# Mutations in a minibinder against a Rhizobiaceae DUF1905 domain-containing protein

The target is a DUF1905 domain-containing protein from Rhizobiaceae.

Target sequence: MSATGQVIRFEAEVIRFDGAGGWHAVFLPDDAASEARFFGRPNALGSIAVIVDVNTSSARTSLFPDKQRQSFLLPLNARLRKDAEITAGDRIAVVLTLID

Starting binder sequence: STEAEKRAEKMLADILKEKFKELIIEIKAIAYMAPEDEEDEEIVREIEESFDYVENVRDLINILEKLKKFMESKDKEEAKKAEKIIKELKKVIN

Predicted complex (target, then binder):
Amino acid sequence: MSATGQVIRFEAEVIRFDGAGGWHAVFLPDDAASEARFFGRPNALGSIAVIVDVNTSSARTSLFPDKQRQSFLLPLNARLRKDAEITAGDRIAVVLTLID
Amino acid sequence: STEAEKRAEKMLADILKEKFKELIIEIKAIAYMAPEDEEDEEIVREIEESFDYVENVRDLINILEKLKKFMESKDKEEAKKAEKIIKELKKVIN
Repeated sequence: MSATGQVIRFEAEVIRFDGAGGWHAVFLPDDAASEARFFGRPNALGSIAVIVDVNTSSARTSLFPDKQRQSFLLPLNARLRKDAEITAGDRIAVVLTLID
Repeated sequence: STEAEKRAEKMLADILKEKFKELIIEIKAIAYMAPEDEEDEEIVREIEESFDYVENVRDLINILEKLKKFMESKDKEEAKKAEKIIKELKKVIN
């Protein structure tokens, strides 16, 4: 599936969740979340496929709706975090490319 | 089966997918956080894409079994949540 070409850029703080693997994510700030809602093509479960770029590292992942914050959660998997040298509490610059 | 039966089977699967949607989304979000390499990433992506091609309840069960299996070594709590959904779905098809 080709990317739509729509690009969303934002900064966000990396949050560590309690759990077996020490899971990490960012939440989209309001403007970025609005762009994702407007331009994104959610699947049947409401998630939006994206390519995430942080520094020189890239991964295909999805934005997951977060009803509580009225935003999206962007997962940061262990491979991406290792490659981009991301740790909890970091403020990172994120580039998302929406894909169909 | 007939075309009418196939549509009914898909409708039931879609209803059950919607019933468990929020819990499935939670498990999938954590599954996307778990990959340690690109092979893991591909497994999660394949599981995610499979949800778009569910034609009956058995398909939905099979996808959740794959999700549970992936999560067993990554996050046992999430694997248990997937198992709980699977057990409920199996009651529907006997």

All structures and changes in binding described here come from computation, not from measurement.

## R45I

If R45I is introduced, binding is predicted to improve. Arg45, in the binder's second helix, lies close to the target's Arg60, whereas isoleucine packs against that residue. The gain plausibly comes from exchanging like-charge repulsion for nonpolar contact. The binder's Ile25 also reaches the target's Phe64, and this variant becomes the running best.

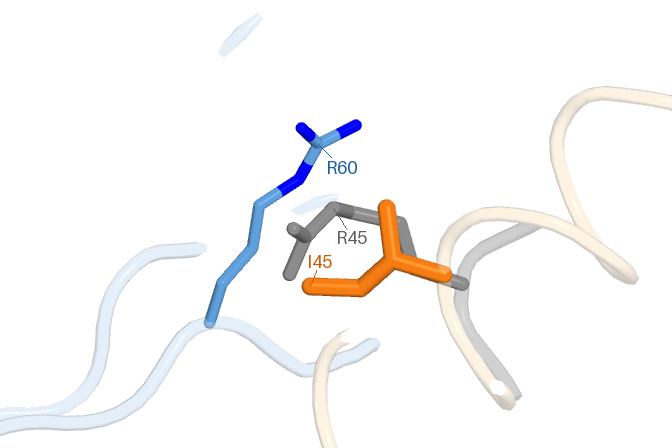
R45I beside the target's Arg60, with the old side chain in gray, the new one in orange and target residues in blue. The close-ups each come from a single predicted structure, whose polar contacts are dashed; the discussion ignores those that don't recur across predictions.

## A29Y, E41V and E48L

For the binder carrying A29Y, E41V and E48L, predicted association is strongly disfavored relative to the running best. No reliable complex emerges. Ala29, in the first helix, originally rests on the target's Phe64, while Glu41 and Glu48, in the second, make polar bonds to the target's Asn77, Arg79 and Asn43. Either crowding by tyrosine or removal of the carboxylates could be responsible.

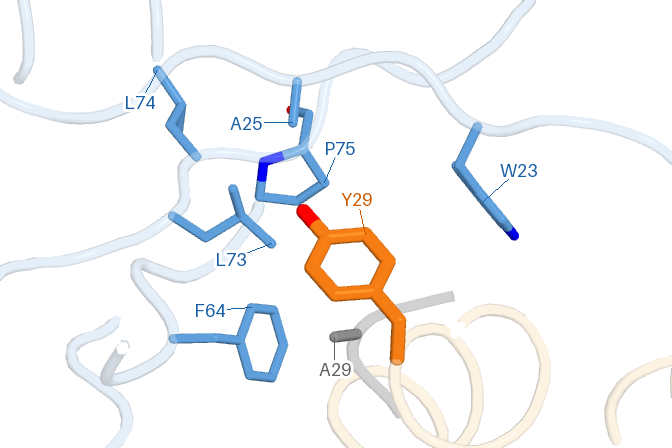
A29Y among target residues including Trp23, Phe64, Leu73 and Pro75.

## P35Y and E36W

The predicted effect of P35Y and E36W on binding, judged against the running best, is a large reduction. In the loop after the first helix, Tyr35 adds hydrogen bonds to the target's Asn77 and Arg60 backbone, and Trp36 packs on its Ala78. However, the binder's Glu38 and Glu41 stop packing on the target's Arg79, and Glu41 loses its bond to Asn77. The bulky pair may disturb more valuable contacts than it creates.

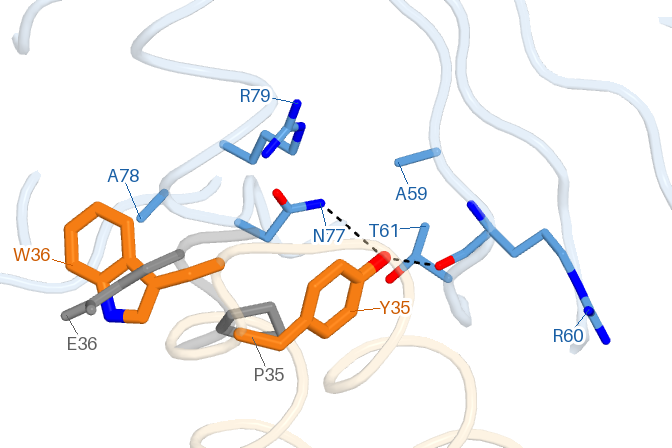
P35Y and E36W near the target's Arg60, Asn77, Ala78 and Arg79.

## P35A

If P35A is introduced, predicted binding is essentially unchanged. Like proline, alanine touches the target's Asn77 and keeps a backbone hydrogen bond to Ala78, although the one to Arg79 disappears. The ring appears dispensable, but with no gain the running best retains Pro35.

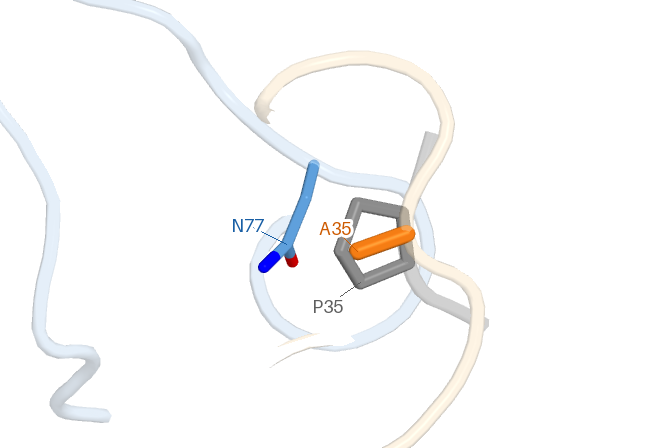
P35A beside the target's Asn77.

## K28I and M33F

With K28I and M33F, modelled association is on par with the running best. In the first helix, Ile28 keeps the target's Phe64 but leaves Leu45. Phe33 keeps the target's Trp23 and Pro75, trading Phe17 and Leu73 for His24 and Ala25. These nonpolar exchanges may roughly balance, and neither is kept.

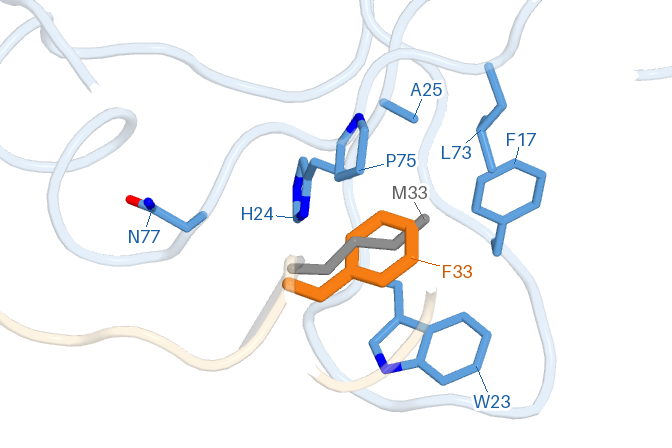
M33F among target residues including Phe17, Trp23, His24, Ala25, Leu73 and Pro75.

## I25F, D37E and I45L

The effect of I25F, D37E and I45L is a steep fall in predicted binding. The binder can no longer be placed with confidence. Beforehand, its Ile25 packs on the target's Leu45 and Phe64, its Ile45 meets Arg60, and its Asp37 only grazes Arg79. Phenylalanine may be too large for position 25, although the three mutations cannot be separated.

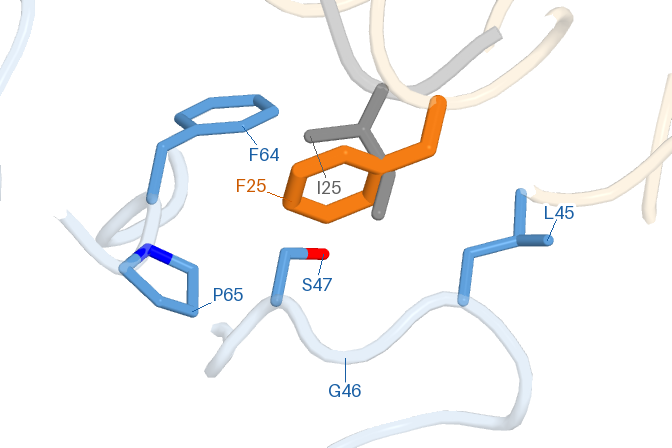
I25F near the target's Leu45, Ser47, Phe64 and Pro65.

## E22D, E41K and E48Q

If E22D, E41K and E48Q are introduced, binding is expected to be severely impaired. The variant yields no dependable binding position. The original glutamates engage the target's Lys67, its Asn77 and Arg79, and its Asn43, respectively. Charge reversal at binder position 41 is a likely contributor, since it replaces a salt bridge to Arg79 with potential repulsion.

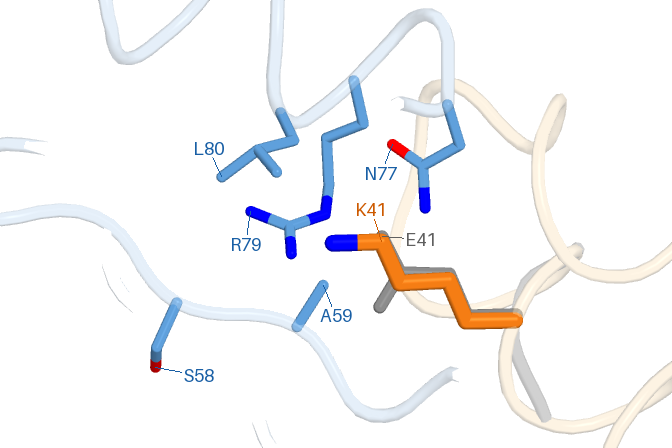
E41K, laid onto the earlier design's pose, near the target's Ala59, Asn77 and Arg79.

## I30N

For the binder carrying I30N, computed association is heavily disfavored. Ile30, in the first helix, packs on the target's Trp23, and with asparagine the complex becomes uncertain. This single mutation suggests a need for hydrophobic bulk, either to cover the indole or to support the binder's helix.

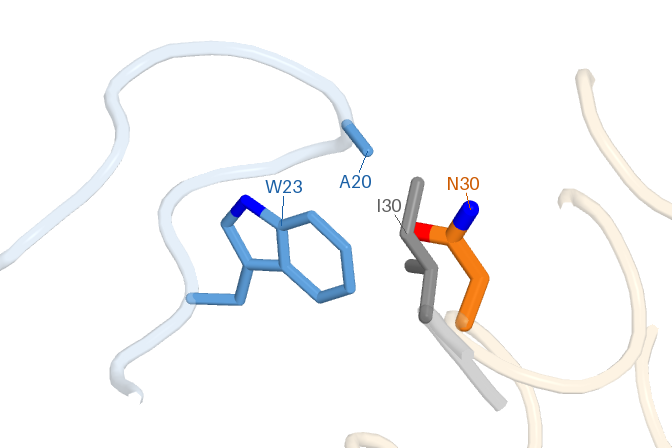
I30N near the target's Ala20 and Trp23.

## I24R and M33K

The predicted effect of I24R and M33K is a large loss of binding, with no credible docking. The binder's Ile24 only brushes the target's Leu45, but Met33 sits among its Phe17, Trp23, Leu73 and Pro75. Burying a lysine charge in that nonpolar pocket is the more plausible cause, though it is not tested alone.

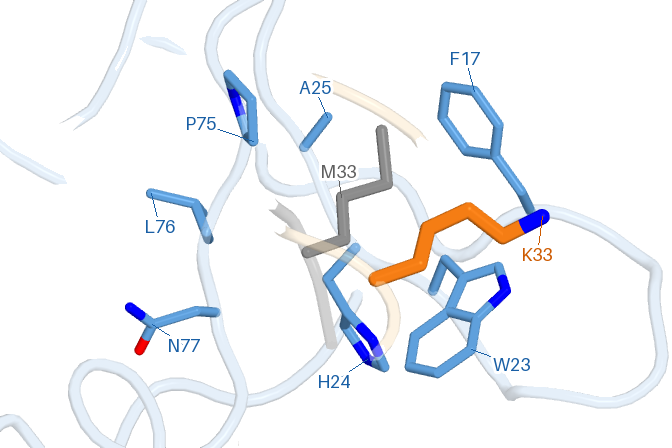
M33K, laid onto the earlier design's pose, near target residues including Phe17, Trp23 and Pro75.

## A29M and S73K

If A29M and S73K are introduced, the predicted verdict is an improvement. The binder's Met29 keeps alanine's contact with the target's Phe64 and extends to its Leu73, probably filling spare hydrophobic space. Binder position 73, in the third helix, has no stable target contact with either residue. The contacts thus point to methionine without isolating it, and both mutations enter the running best.

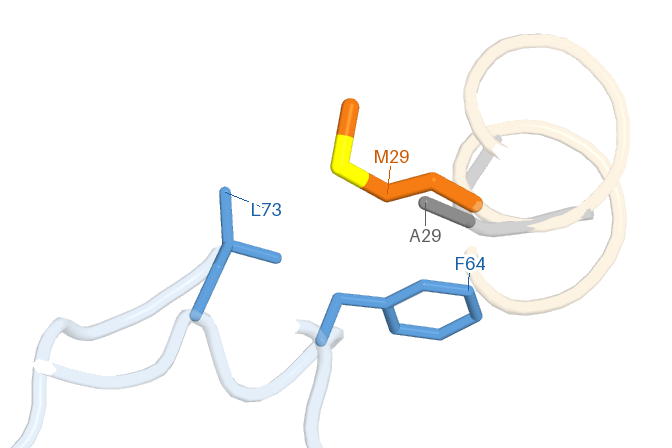
A29M beside the target's Phe64 and Leu73.

## E41A

With E41A, predicted association falls far below that of the running best. Alanine can reproduce neither the hydrogen bond to the target's Asn77 nor the salt bridge to Arg79, and no trustworthy complex forms. The carboxylate appears to be an anchor, consistent with the results for the variants containing Val41 or Lys41.

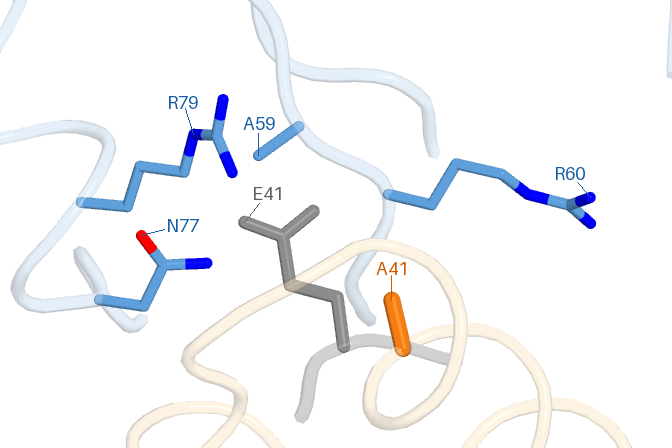
E41A near the target's Ala59, Arg60, Asn77 and Arg79.

## K21L and M29A

The effect of K21L and M29A on modelled binding is a large reduction. The binder's Leu21 packs on the target's Leu45 just as lysine does, while Ala29 gives up the target's Leu73. This supports a role for Met29, although a cost from leucine cannot be excluded.

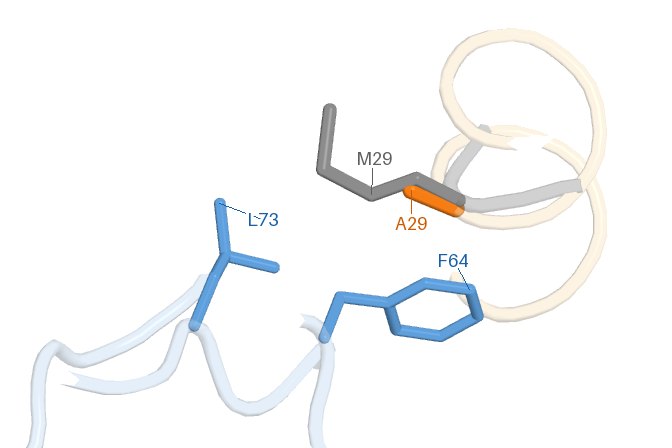
M29A beside the target's Phe64 and Leu73.

## E36Y and F51I

If E36Y and F51I are introduced, predicted binding is greatly impaired. The binder's placement becomes unreliable. Its Glu36 scarcely reaches the target's Ala78 and Arg79, whereas Phe51, in the second helix, packs on Leu45. Reduced cover for that leucine could matter, as could an aromatic loop residue, also present in the E36W variant.

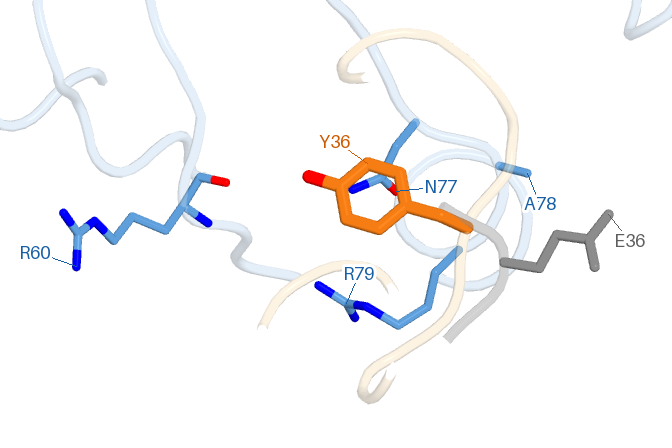
E36Y, laid onto the earlier design's pose, near the target's Arg60, Asn77, Ala78 and Arg79.

## Y32I and A34L

For the binder carrying Y32I and A34L, association is predicted to be much less favorable. At the end of the first helix, Ile32 retains tyrosine's packing on the target's Thr61, Ser62, Phe64 and Pro75 but cannot hydrogen-bond to Ser62. Leu34 loses alanine's contact with the target's Trp23, which the binder's Ile30 also leaves. The helix may seat less well, through either mutation.

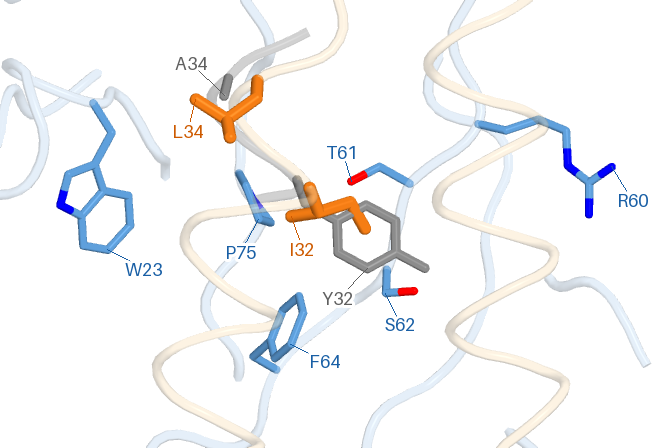
Y32I and A34L near target residues including Trp23, Thr61, Ser62, Phe64 and Pro75.

## Y32K

The computed effect of Y32K is a large reduction in binding. Lysine still touches the target's Thr61, Phe64 and Pro75 but loses Ser62, and new hydrogen bonds from the binder's Glu48 do not compensate. A flexible, charged chain seems a poor substitute for a flat ring here.

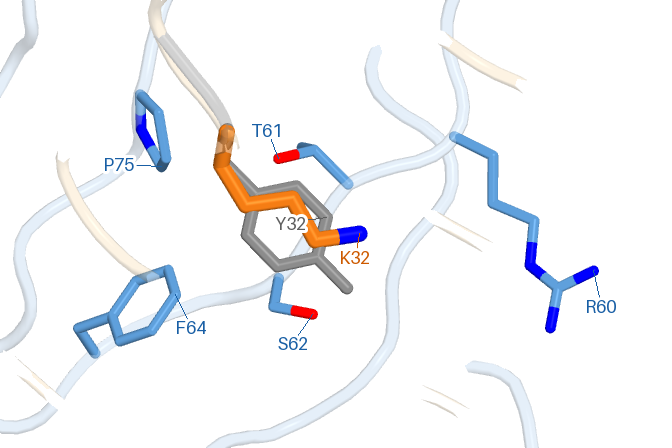
Y32K near the target's Arg60, Thr61, Ser62, Phe64 and Pro75.

## K28V and A34F

If K28V and A34F are introduced, binding is expected to improve. Val28 keeps the target's Leu45 and Phe64 while removing a charge from beside them, and Phe34, like alanine, packs on Trp23. The binder's Ile24 and Glu41 gain packing on the target's Leu45 and Ala59, respectively. Its Tyr32 loses the hydrogen bond to the target's Ser62, which therefore seems inessential. Both mutations join the running best.

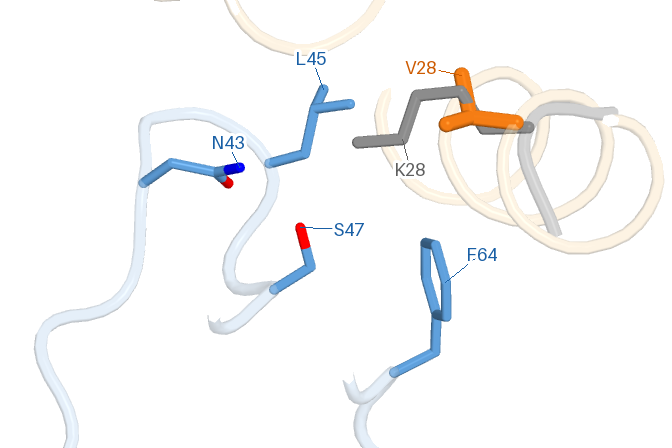
K28V near the target's Asn43, Leu45, Ser47 and Phe64.

## Y32H, F34A and D37N

For the binder carrying Y32H, F34A and D37N, predicted association is favored over the running best. His32 preserves ring packing on the target's Thr61, Phe64 and Pro75 and adds a hydrogen bond to Thr61, a plausible but unproven source of the gain. Ala34 still touches the target's Trp23, suggesting that phenylalanine is unnecessary, and Asn37, like aspartate, hardly reaches Arg79. All three are carried forward.

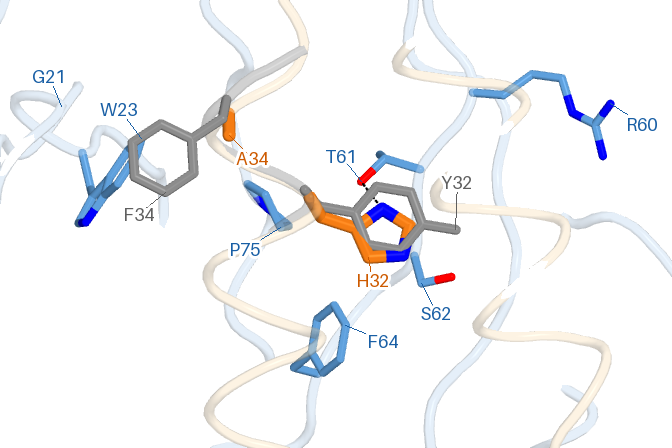
Y32H and F34A near target residues including Trp23, Thr61, Phe64 and Pro75.

## P35Q

The predicted effect of P35Q, judged against the running best, is neutral. Glutamine adds a hydrogen bond to the target's Asn77 but loses the backbone bond to Arg79, while the binder's Glu41 loses contact with the target's Ala59 and Arg60. These changes may cancel, and Pro35 stays.

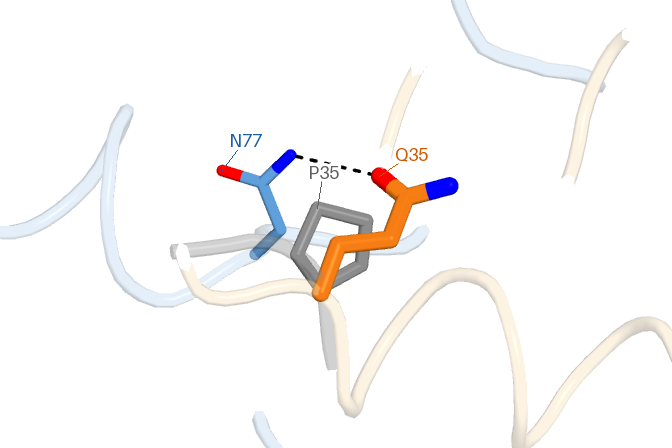
P35Q beside the target's Asn77.

## The final design and the target's preferences

The best design overall carries K28V, A29M, Y32H, D37N, R45I and S73K. Its interface is modelled with confidence, and its predicted binding is far better than that of the starting binder.

Final binder sequence: STEAEKRAEKMLADILKEKFKELIIEIVMIAHMAPENEEDEEIVIEIEESFDYVENVRDLINILEKLKKFMEKKDKEEAKKAEKIIKELKKVIN

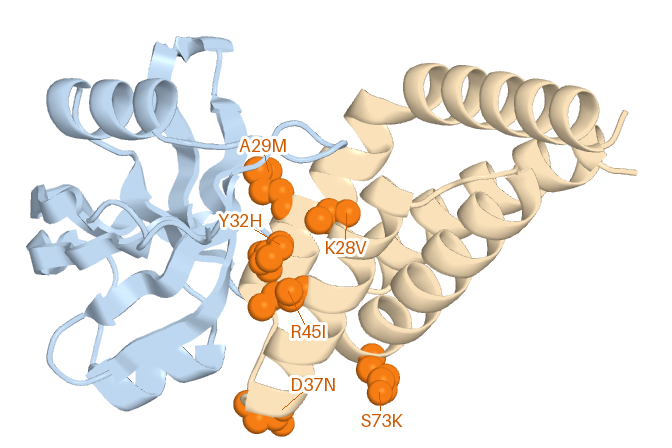
The final complex, with the target in pale blue, the binder in pale orange and side chains that differ from the start as orange spheres.

The predictions favor a nonpolar face on the binder's first helix. Ile25 and Val28 cover the target's Leu45 and Phe64, Met29 reaches Leu73, and Ile30 and Met33 meet Trp23. Binder position 32 appears to need a ring, preferably one that can hydrogen-bond as histidine does to the target's Thr61. Alanine suffices at position 34, and position 35, which bonds to the target through its backbone, accepts proline, alanine or glutamine.

On the second helix, the predictions favor glutamate at position 41 for the target's Asn77 and Arg79, and isoleucine over arginine at position 45, beside Arg60. Glu48 and Phe51 are prudent to retain, although neither is tested alone. The clearest mutations to avoid are those that remove the Glu41 carboxylate or put asparagine at position 30 or lysine at position 32. Less certainly, the predictions also disfavor a charge at position 33 and large aromatic residues at positions 25, 29, 35 and 36.